Mutating a nanobody against a muconolactone isomerase domain

The target is a muconolactone isomerase domain-containing protein from Actinomycetota.

Target sequence: MLFFVRFDVTQPATVPNADLVETWKREAEAAIGAIEAGAVKHLWKVAGQRVVLAVVDLPTPEDLDRALGGLPIIREMGSGVRTEAVPIYEYTTFAEDLMGGVHGP

Starting nanobody, numbered sequentially along the chain: QVQLVESGGGLAKPGGSLRLSCVATGTDISDYFLGWYRQAPGKDRELVAEIVSGGIIKYADSVKGRFTISRDDAKNAVYLQMSDLKSEDTAVYYCNIRRVRLSDGRIERLSYWGQGTRVTVSS

Predicted structure:
């Protein structure tokens, strides 16, 4: 099951910039590992913003919550990270369903 | 030096159970992906189960519902509970830990393996 995920990182007032960088380094290490394990399909850093975009492949929404809760940046700076996630699927699958009849939105 | 010591292998009957343990020394496993792999005679090593970052667990299709991977960070250990054993589960089982490190502008990939523990399932 695919999810599109957006992470917005705000540096909390109580967190020095050096600590943010160290936390994000640990986050990047975990993220690269997750790409190599096949759980993360795509990962992009938005230029000029503290925003990361991902496509993740996980079996259930519960697995998504577990994965997010275990991320270094969430564990260490969770109050400074906003996460938005939506379930997605292949557009060609949607198009095929249209050929078979009227479908949901 | 990083070392992984597996234990708990042995002889089992079909339908039986075994619990494999892997204790790590020389590093803290909390930042590693943790896995069990197996190699049957004449076959390639295959993934059995893996704990990916954040506690996501992957199983090989052949073991889903029968095997459970778990971790105990306080004991620096990873486990594989094997239930409803079949002759097809006969293999040497290897513990693996791996991670990515960012060091001096490079991506370093660390991977450590145990020596393996033999599991034999026969009637």
């Amino acid at each position: 099951m695919l999810f599109f995920v957006r992470f917005d990182v705000t540096q909390p007032a109580t967190v020095p910039n050096a600590d943010l960088v160290e936390t994000w380094k640990r986050e990047a290490e975990a993220a690269i590992g997750a790409i190599e394990a096949g759980a993360v399909k795509h990962l992009w850093k938005v230029a000029g913003q503290r925003v990361v975009l991902a496509v993740v492949d996980l079996p259930t929404p519960e697995d998504l919550d577990r994965a997010l809760g275990g991320l270094p940046i969430i564990r260490e700076m969770g109050s400074g990270v906003r996460t938005e996630a939506v379930p997605i699927y292949e557009y060609t699958t949607f198009a095929e369903d249209l050929m078979g009849g009227v479908h949901g939105p | 030096q990083v070392q992984l010591v597996e234990s708990g292998g042995g002889l089992a009957k079909p339908g039986g159970s075994l619990r494999l343990s892997c204790v790590a020394t020389g590093t803290d496993i909390s930042d590693y992906f943790l896995g069990w792999y197996r190699q049957a005679p004449g076959k390639d090593r295959e993934l059995v189960a893996e704990i990916v970052s954040g506690g996501i667990i992957k199983y090989a299709d052949s073991v889903k519902g029968r095997f459970t991977i778990s971790r105990d960070d306080a004991k620096n250990a990873v486990y594989l509970q094997m239930s409803d054993l079949k002759s097809e589960d006969t293999a040497v089982y290897y513990c693996n830990i791996r991670r990515v490190r960012l060091s001096d502008g490079r991506i370093e990939r660390l991977s450590y393996w145990g020596q393996g523990t033999r599991v034999t399932v026969s009637s």

Every structure and binding effect described here comes from computation rather than measurement.

1. V52M with L102H is predicted to impair binding relative to the starting design. In CDR2, Val52 rests against target Ala37, and the longer methionine also reaches Ala39. In CDR3, His102 keeps leucine's backbone hydrogen bond to target Glu29, trades packing on that residue for another hydrogen bond, and touches target Lys25. These added contacts do not explain the decline, and the starting design remains the running best.

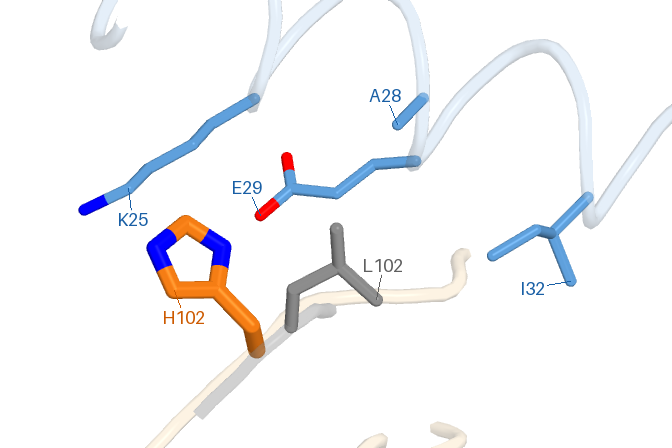
L102H beside target Lys25, Ala28, Glu29 and Ile32, with the old side chain gray, the new one orange and target residues blue. Each close-up shows one of several predicted models, with close polar atoms joined by dashes; the discussion ignores those that don't recur across predictions.

2. With L102H alone, computed binding goes down. Histidine makes the same contacts with target Lys25 and Glu29 as before, so it is unfavorable even without V52M. Its extra hydrogen bond may not repay the loss of leucine's packing and the cost of stripping water from a polar ring.

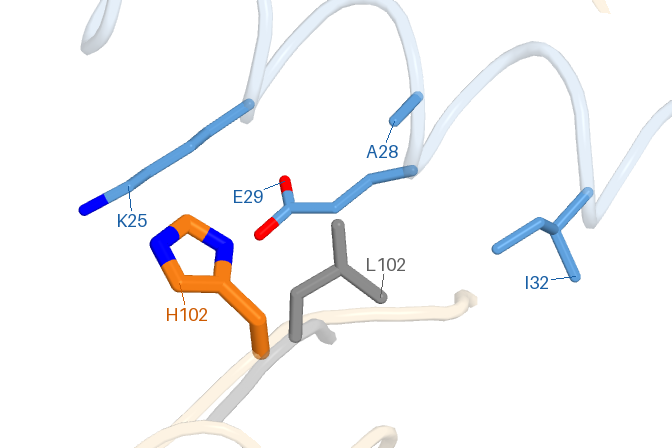
L102H among target Lys25, Ala28, Glu29 and Ile32.

3. The F33N candidate is predicted to bind more tightly. In CDR1, Phe33 lies on Gly33, Ala34 and Ala37 of a target helix, whereas asparagine hydrogen-bonds to the Gly33 backbone. Glycine leaves the main chain accessible, which may suit a small polar partner better than a bulky ring. Binder Ile56 also gains contact with target Ala39, and F33N is carried forward.

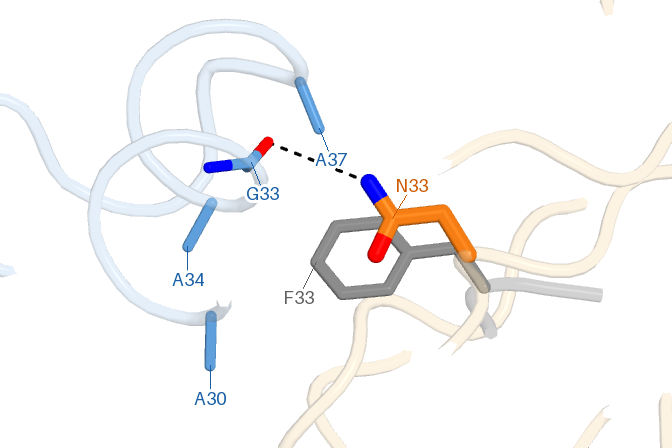
F33N facing target Ala30, Gly33, Ala34 and Ala37.

4. Together, R98E, V100P and R109L are expected to reduce affinity sharply. In the running best's CDR3, Arg98 grazes target Ala37, Val100 packs against target Ile32, and Arg109 forms a salt bridge with target Glu36. The candidate cannot be placed reliably, so its contacts are unknown. Losing the charge pair or distorting the loop with proline could each contribute.

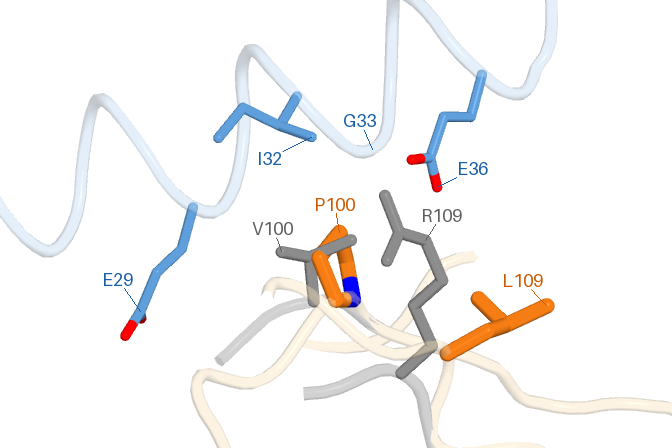
V100P and R109L laid onto the earlier design's pose, with target Glu29, Ile32, Gly33 and Glu36.

5. S53G with R101L is predicted to improve binding. Ser53 in CDR2 only brushes target Ala30, and glycine makes no lasting contact. Position 101 in CDR3 stays at the fringe of target Glu29 as either arginine or leucine. The contacts leave the gain unexplained, but both mutations join the running best.

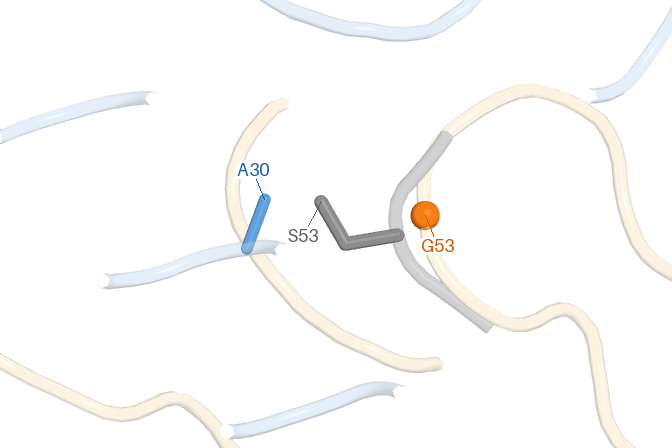
S53G near target Ala30.

6. With V100K and I107Y, computed binding drops steeply. Binder Val100 sits against target Glu29 and Ile32, while Ile107 just reaches Ile32. No dependable binding mode emerges for the candidate. A long, charged lysine may fit poorly where valine packs, despite the nearby glutamate, though the bulkier tyrosine could also be responsible.

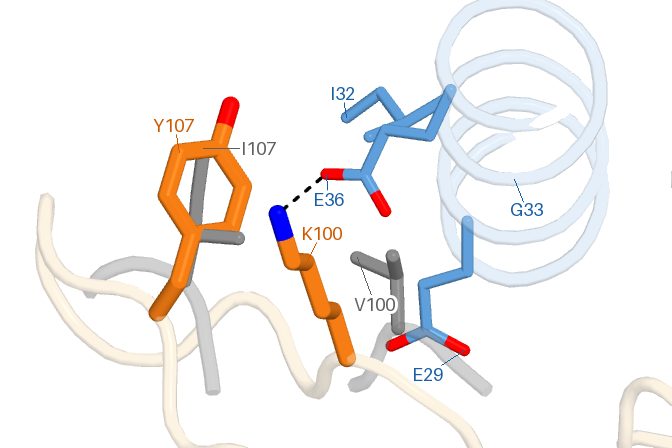
V100K and I107Y with target Glu29, Ile32, Gly33 and Glu36.

7. The candidate carrying V52G and R109K is predicted to bind far more weakly. Its position on the target is uncertain, so only the old contacts offer clues. Glycine removes the side chain that covers target Ala34 and Ala37. Lysine keeps the positive charge but may not reproduce the way arginine's flat tip meets target Glu36.

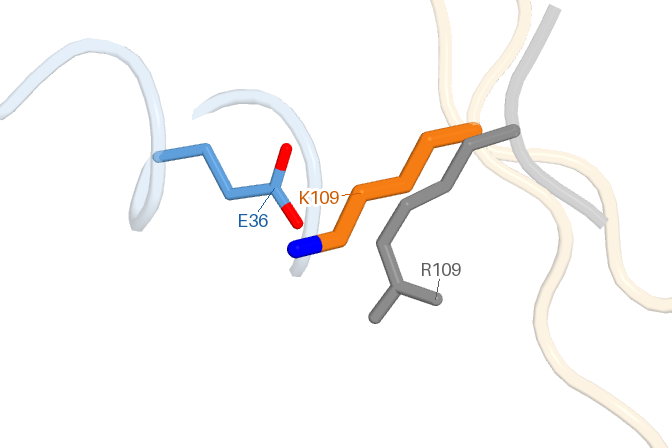
R109K next to target Glu36.

8. K58M, L101F and R109N together are expected to reduce affinity. In CDR2, methionine loses Lys58's hydrogen bond to the backbone of target Ala37 and only skims Ala37 and Ala39. Binder Asn109 gives up the salt bridge and packing with target Glu36, while Phe101 remains peripheral. The lost polar interactions are plausible causes, but their effects cannot be separated.

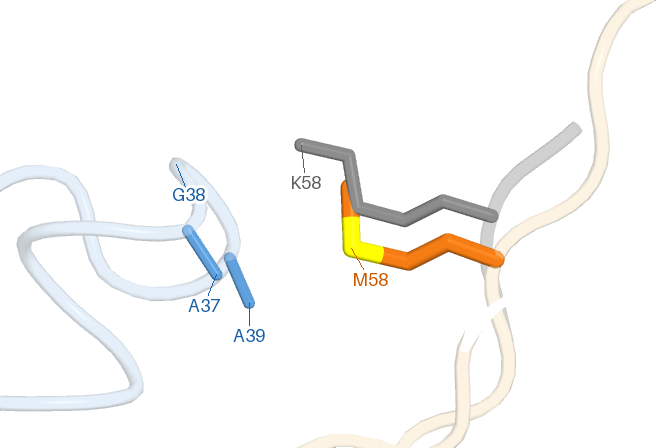
K58M beside target Ala37, Gly38 and Ala39.

9. K58L with L101Y leaves computed binding about the same. Binder Leu58 exchanges the hydrogen bond to target Ala37 for packing against Ala39, and Tyr101 hardly engages target Glu29. Nonpolar contact may make up for the missing bond. Neither mutation is kept.

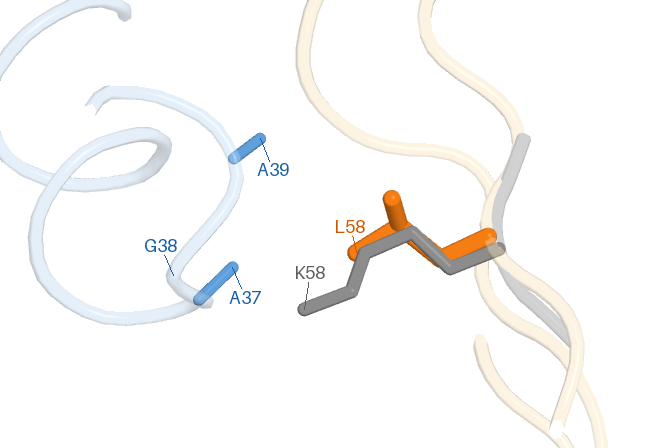
K58L beside target Ala37, Gly38 and Ala39.

10. Combining R99G, L101F and R109V is predicted to impair binding severely. This removes the arginines that form salt bridges with target Glu29 and Glu36, and the candidate has no trustworthy modelled placement. Lost charge pairing along this acidic helix is a likely reason, and glycine may also loosen CDR3.

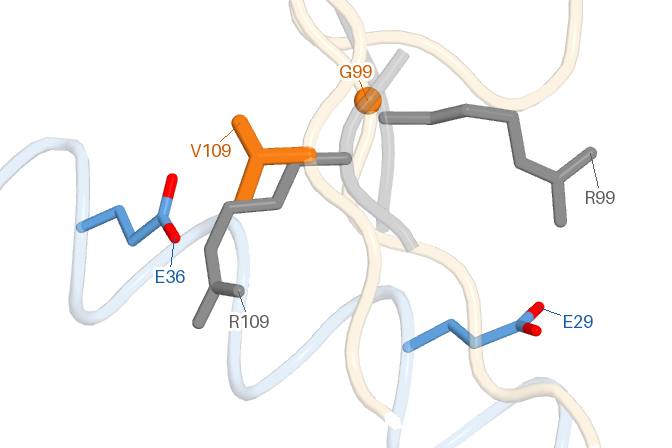
R109V and R99G with target Glu29 and Glu36.

11. For I56V, V100L and R109K, computed binding goes far down. Valine shortens binder Ile56, which contacts target Ala39, Leu58 and Ala67. Leucine enlarges the side chain facing target Glu29 and Ile32, and lysine alters the partner of target Glu36. Without a reliable complex the cause stays open, but even conservative mutations can be costly in combination.

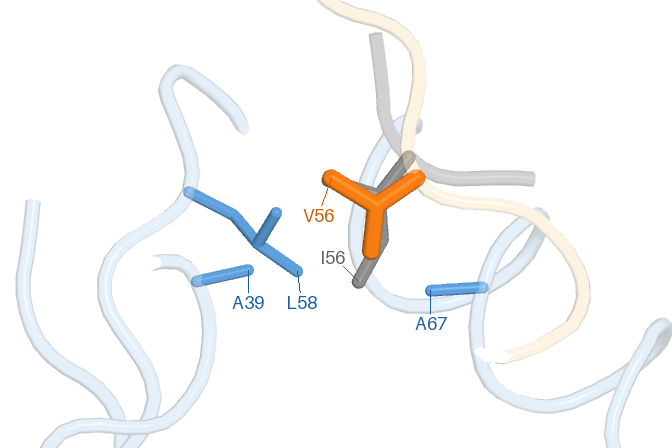
I56V among target Ala39, Leu58 and Ala67.

12. The I56L and I107L candidate is predicted to bind more weakly. Binder Leu56 still meets target Ala39 and Leu58 but loses Ala67. Binder Leu107 packs more fully against target Ile32, while Val100 loses contact with target Glu29. Leucine and isoleucine are the same size, so the location of the branch appears to matter at one or both sites.

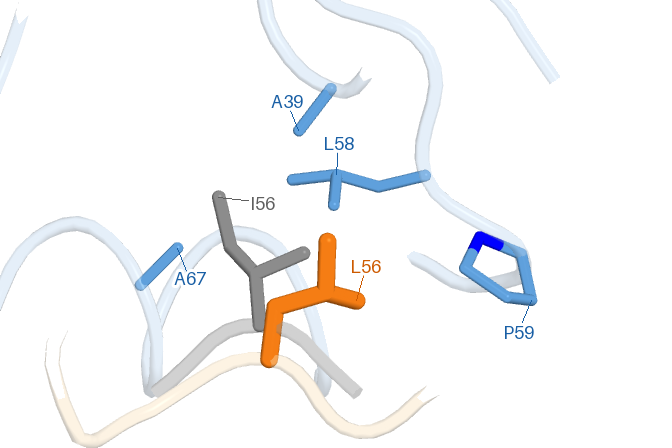
I56L among target Ala39, Leu58, Pro59 and Ala67.

13. G55I, I57K and K58Y, all in CDR2, are expected to enhance affinity. Ile55 packs against target Arg66, which glycine scarcely reaches, and Lys57 lightly touches target Pro59, where isoleucine had no stable contact. Tyr58 replaces lysine's bond to target Ala37 with one to the backbone of target Asp57, and lies against Ala39 and Pro59. Binder Ile56 leaves target Ala39 and gains Pro59, Asp63 and Arg66. The broader packing probably helps, although no single mutation can take the credit. All three enter the running best.

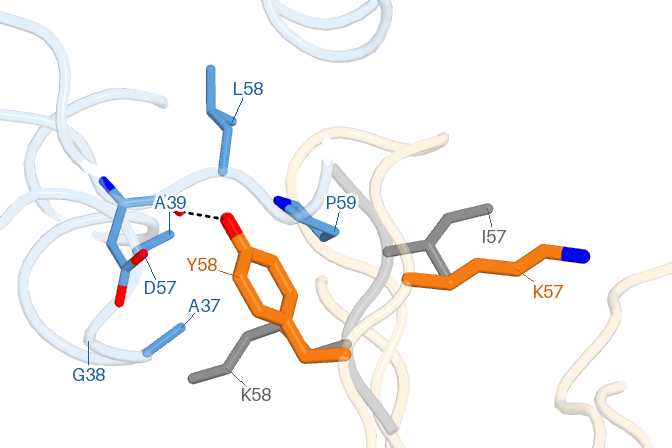
K58Y and I57K with target Ala37, Gly38, Ala39, Asp57, Leu58 and Pro59.

14. With K57D and L102F, computed binding goes down. Binder Phe102 retains leucine's contacts with target Lys25 and Glu29 and adds Ala28 and Ile32, while binder Asp57 stays at the edge of target Pro59. The contacts do not account for the loss. The ring may crowd the helix, or the new negative charge may be unwelcome near an acidic surface.

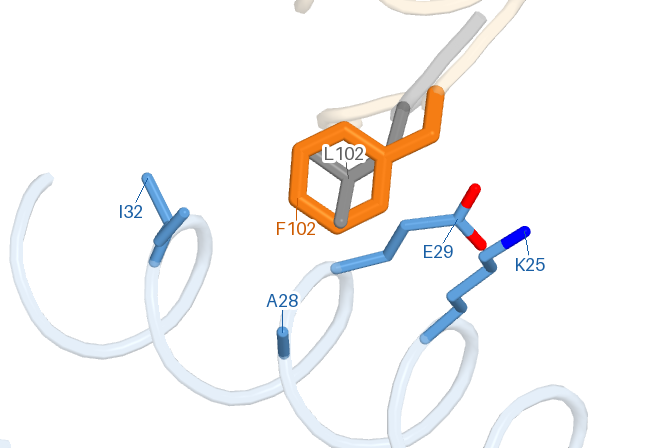
L102F against target Lys25, Ala28, Glu29 and Ile32.

15. Y58S with L101Y is expected to reduce affinity greatly. Serine keeps neither tyrosine's packing nor its hydrogen bond, and binder Ile56 loses target Pro59, Asp63 and Arg66. Tyr101 remains marginal, as it was in the neutral ninth candidate, making Y58S the likelier cause. The ring may both grip the target and help position Ile56.

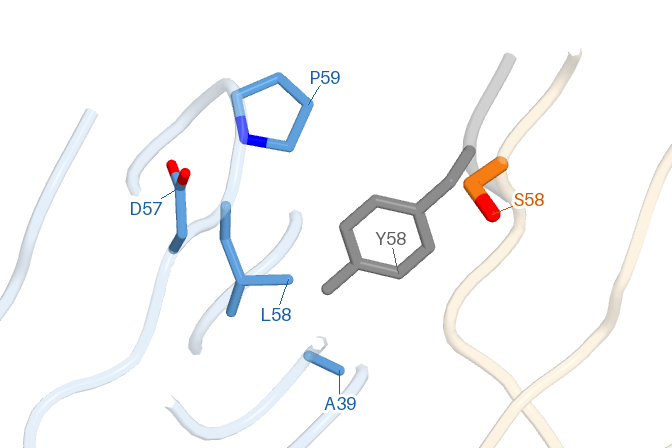
Y58S near target Ala39, Asp57, Leu58 and Pro59.

16. On its own, I56L is predicted to impair binding. Leucine holds on to target Leu58, Asp63 and Ala67 but lets go of Pro59 and Arg66. This isolates the preference for isoleucine, whose branch close to the backbone seems to fit this surface better.

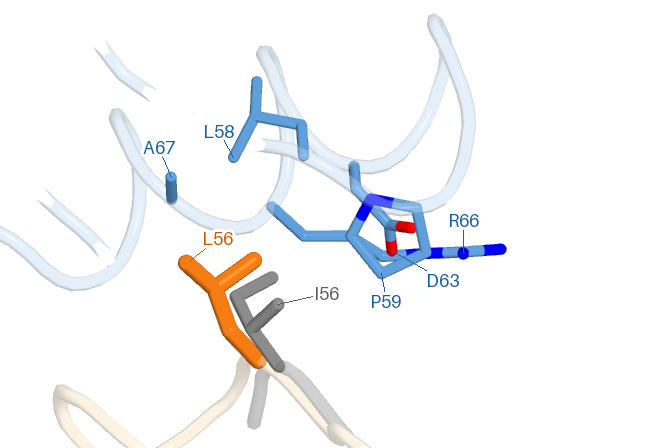
I56L with target Leu58, Pro59, Asp63, Arg66 and Ala67.

17. The candidate with I56L, Y58N and R109E is predicted to bind much more weakly. Binder Leu56 packs only against target Leu58, and Asn58 makes no persistent contact. Binder Glu109 puts a negative charge beside target Glu36 in place of the salt bridge. Reduced CDR2 packing and charge repulsion probably both contribute.

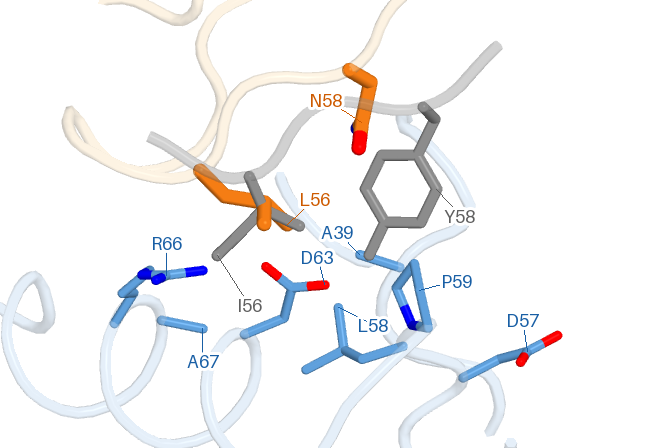
I56L and Y58N with target Ala39, Asp57, Leu58, Pro59, Asp63, Arg66 and Ala67.

The overall best is candidate 13, which carries F33N, S53G, G55I, I57K, K58Y and R101L. It is predicted to bind far more tightly than the starting nanobody, and its interface is modelled with confidence.

Final sequence: QVQLVESGGGLAKPGGSLRLSCVATGTDISDYNLGWYRQAPGKDRELVAEIVGGIIKYYADSVKGRFTISRDDAKNAVYLQMSDLKSEDTAVYYCNIRRVLLSDGRIERLSYWGQGTRVTVSS

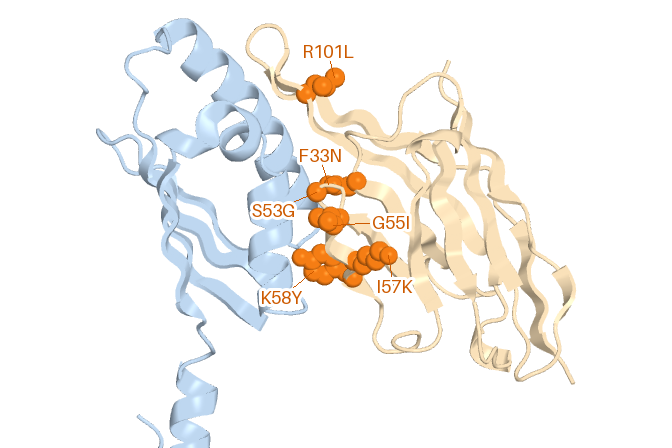
The whole final complex, with the target pale blue, the binder pale orange and side chains that differ from the start as orange spheres.

Along the target helix running from Lys25 to Ala37, the predictions favor binder arginines at 99 and 109 to pair with target Glu29 and Glu36, plus aliphatic packing from Val52, Val100 and Leu102. Support for the arginines and valines comes from their contacts and from combined mutations only. At binder position 33, asparagine bonded to the target backbone is preferred over phenylalanine. On the neighboring patch around target Pro59 and Arg66, the predictions favor a broad CDR2 surface of Ile55, Ile56 and Tyr58, with the tyrosine supplying both packing and a hydrogen bond.

The predictions argue against histidine at binder position 102 and leucine at 56, each tested alone. Less directly, they argue against short polar side chains at 58 and against replacing Val100 or Arg109, even with similar residues. Shape and charge fit appear to matter more here than simply adding contacts.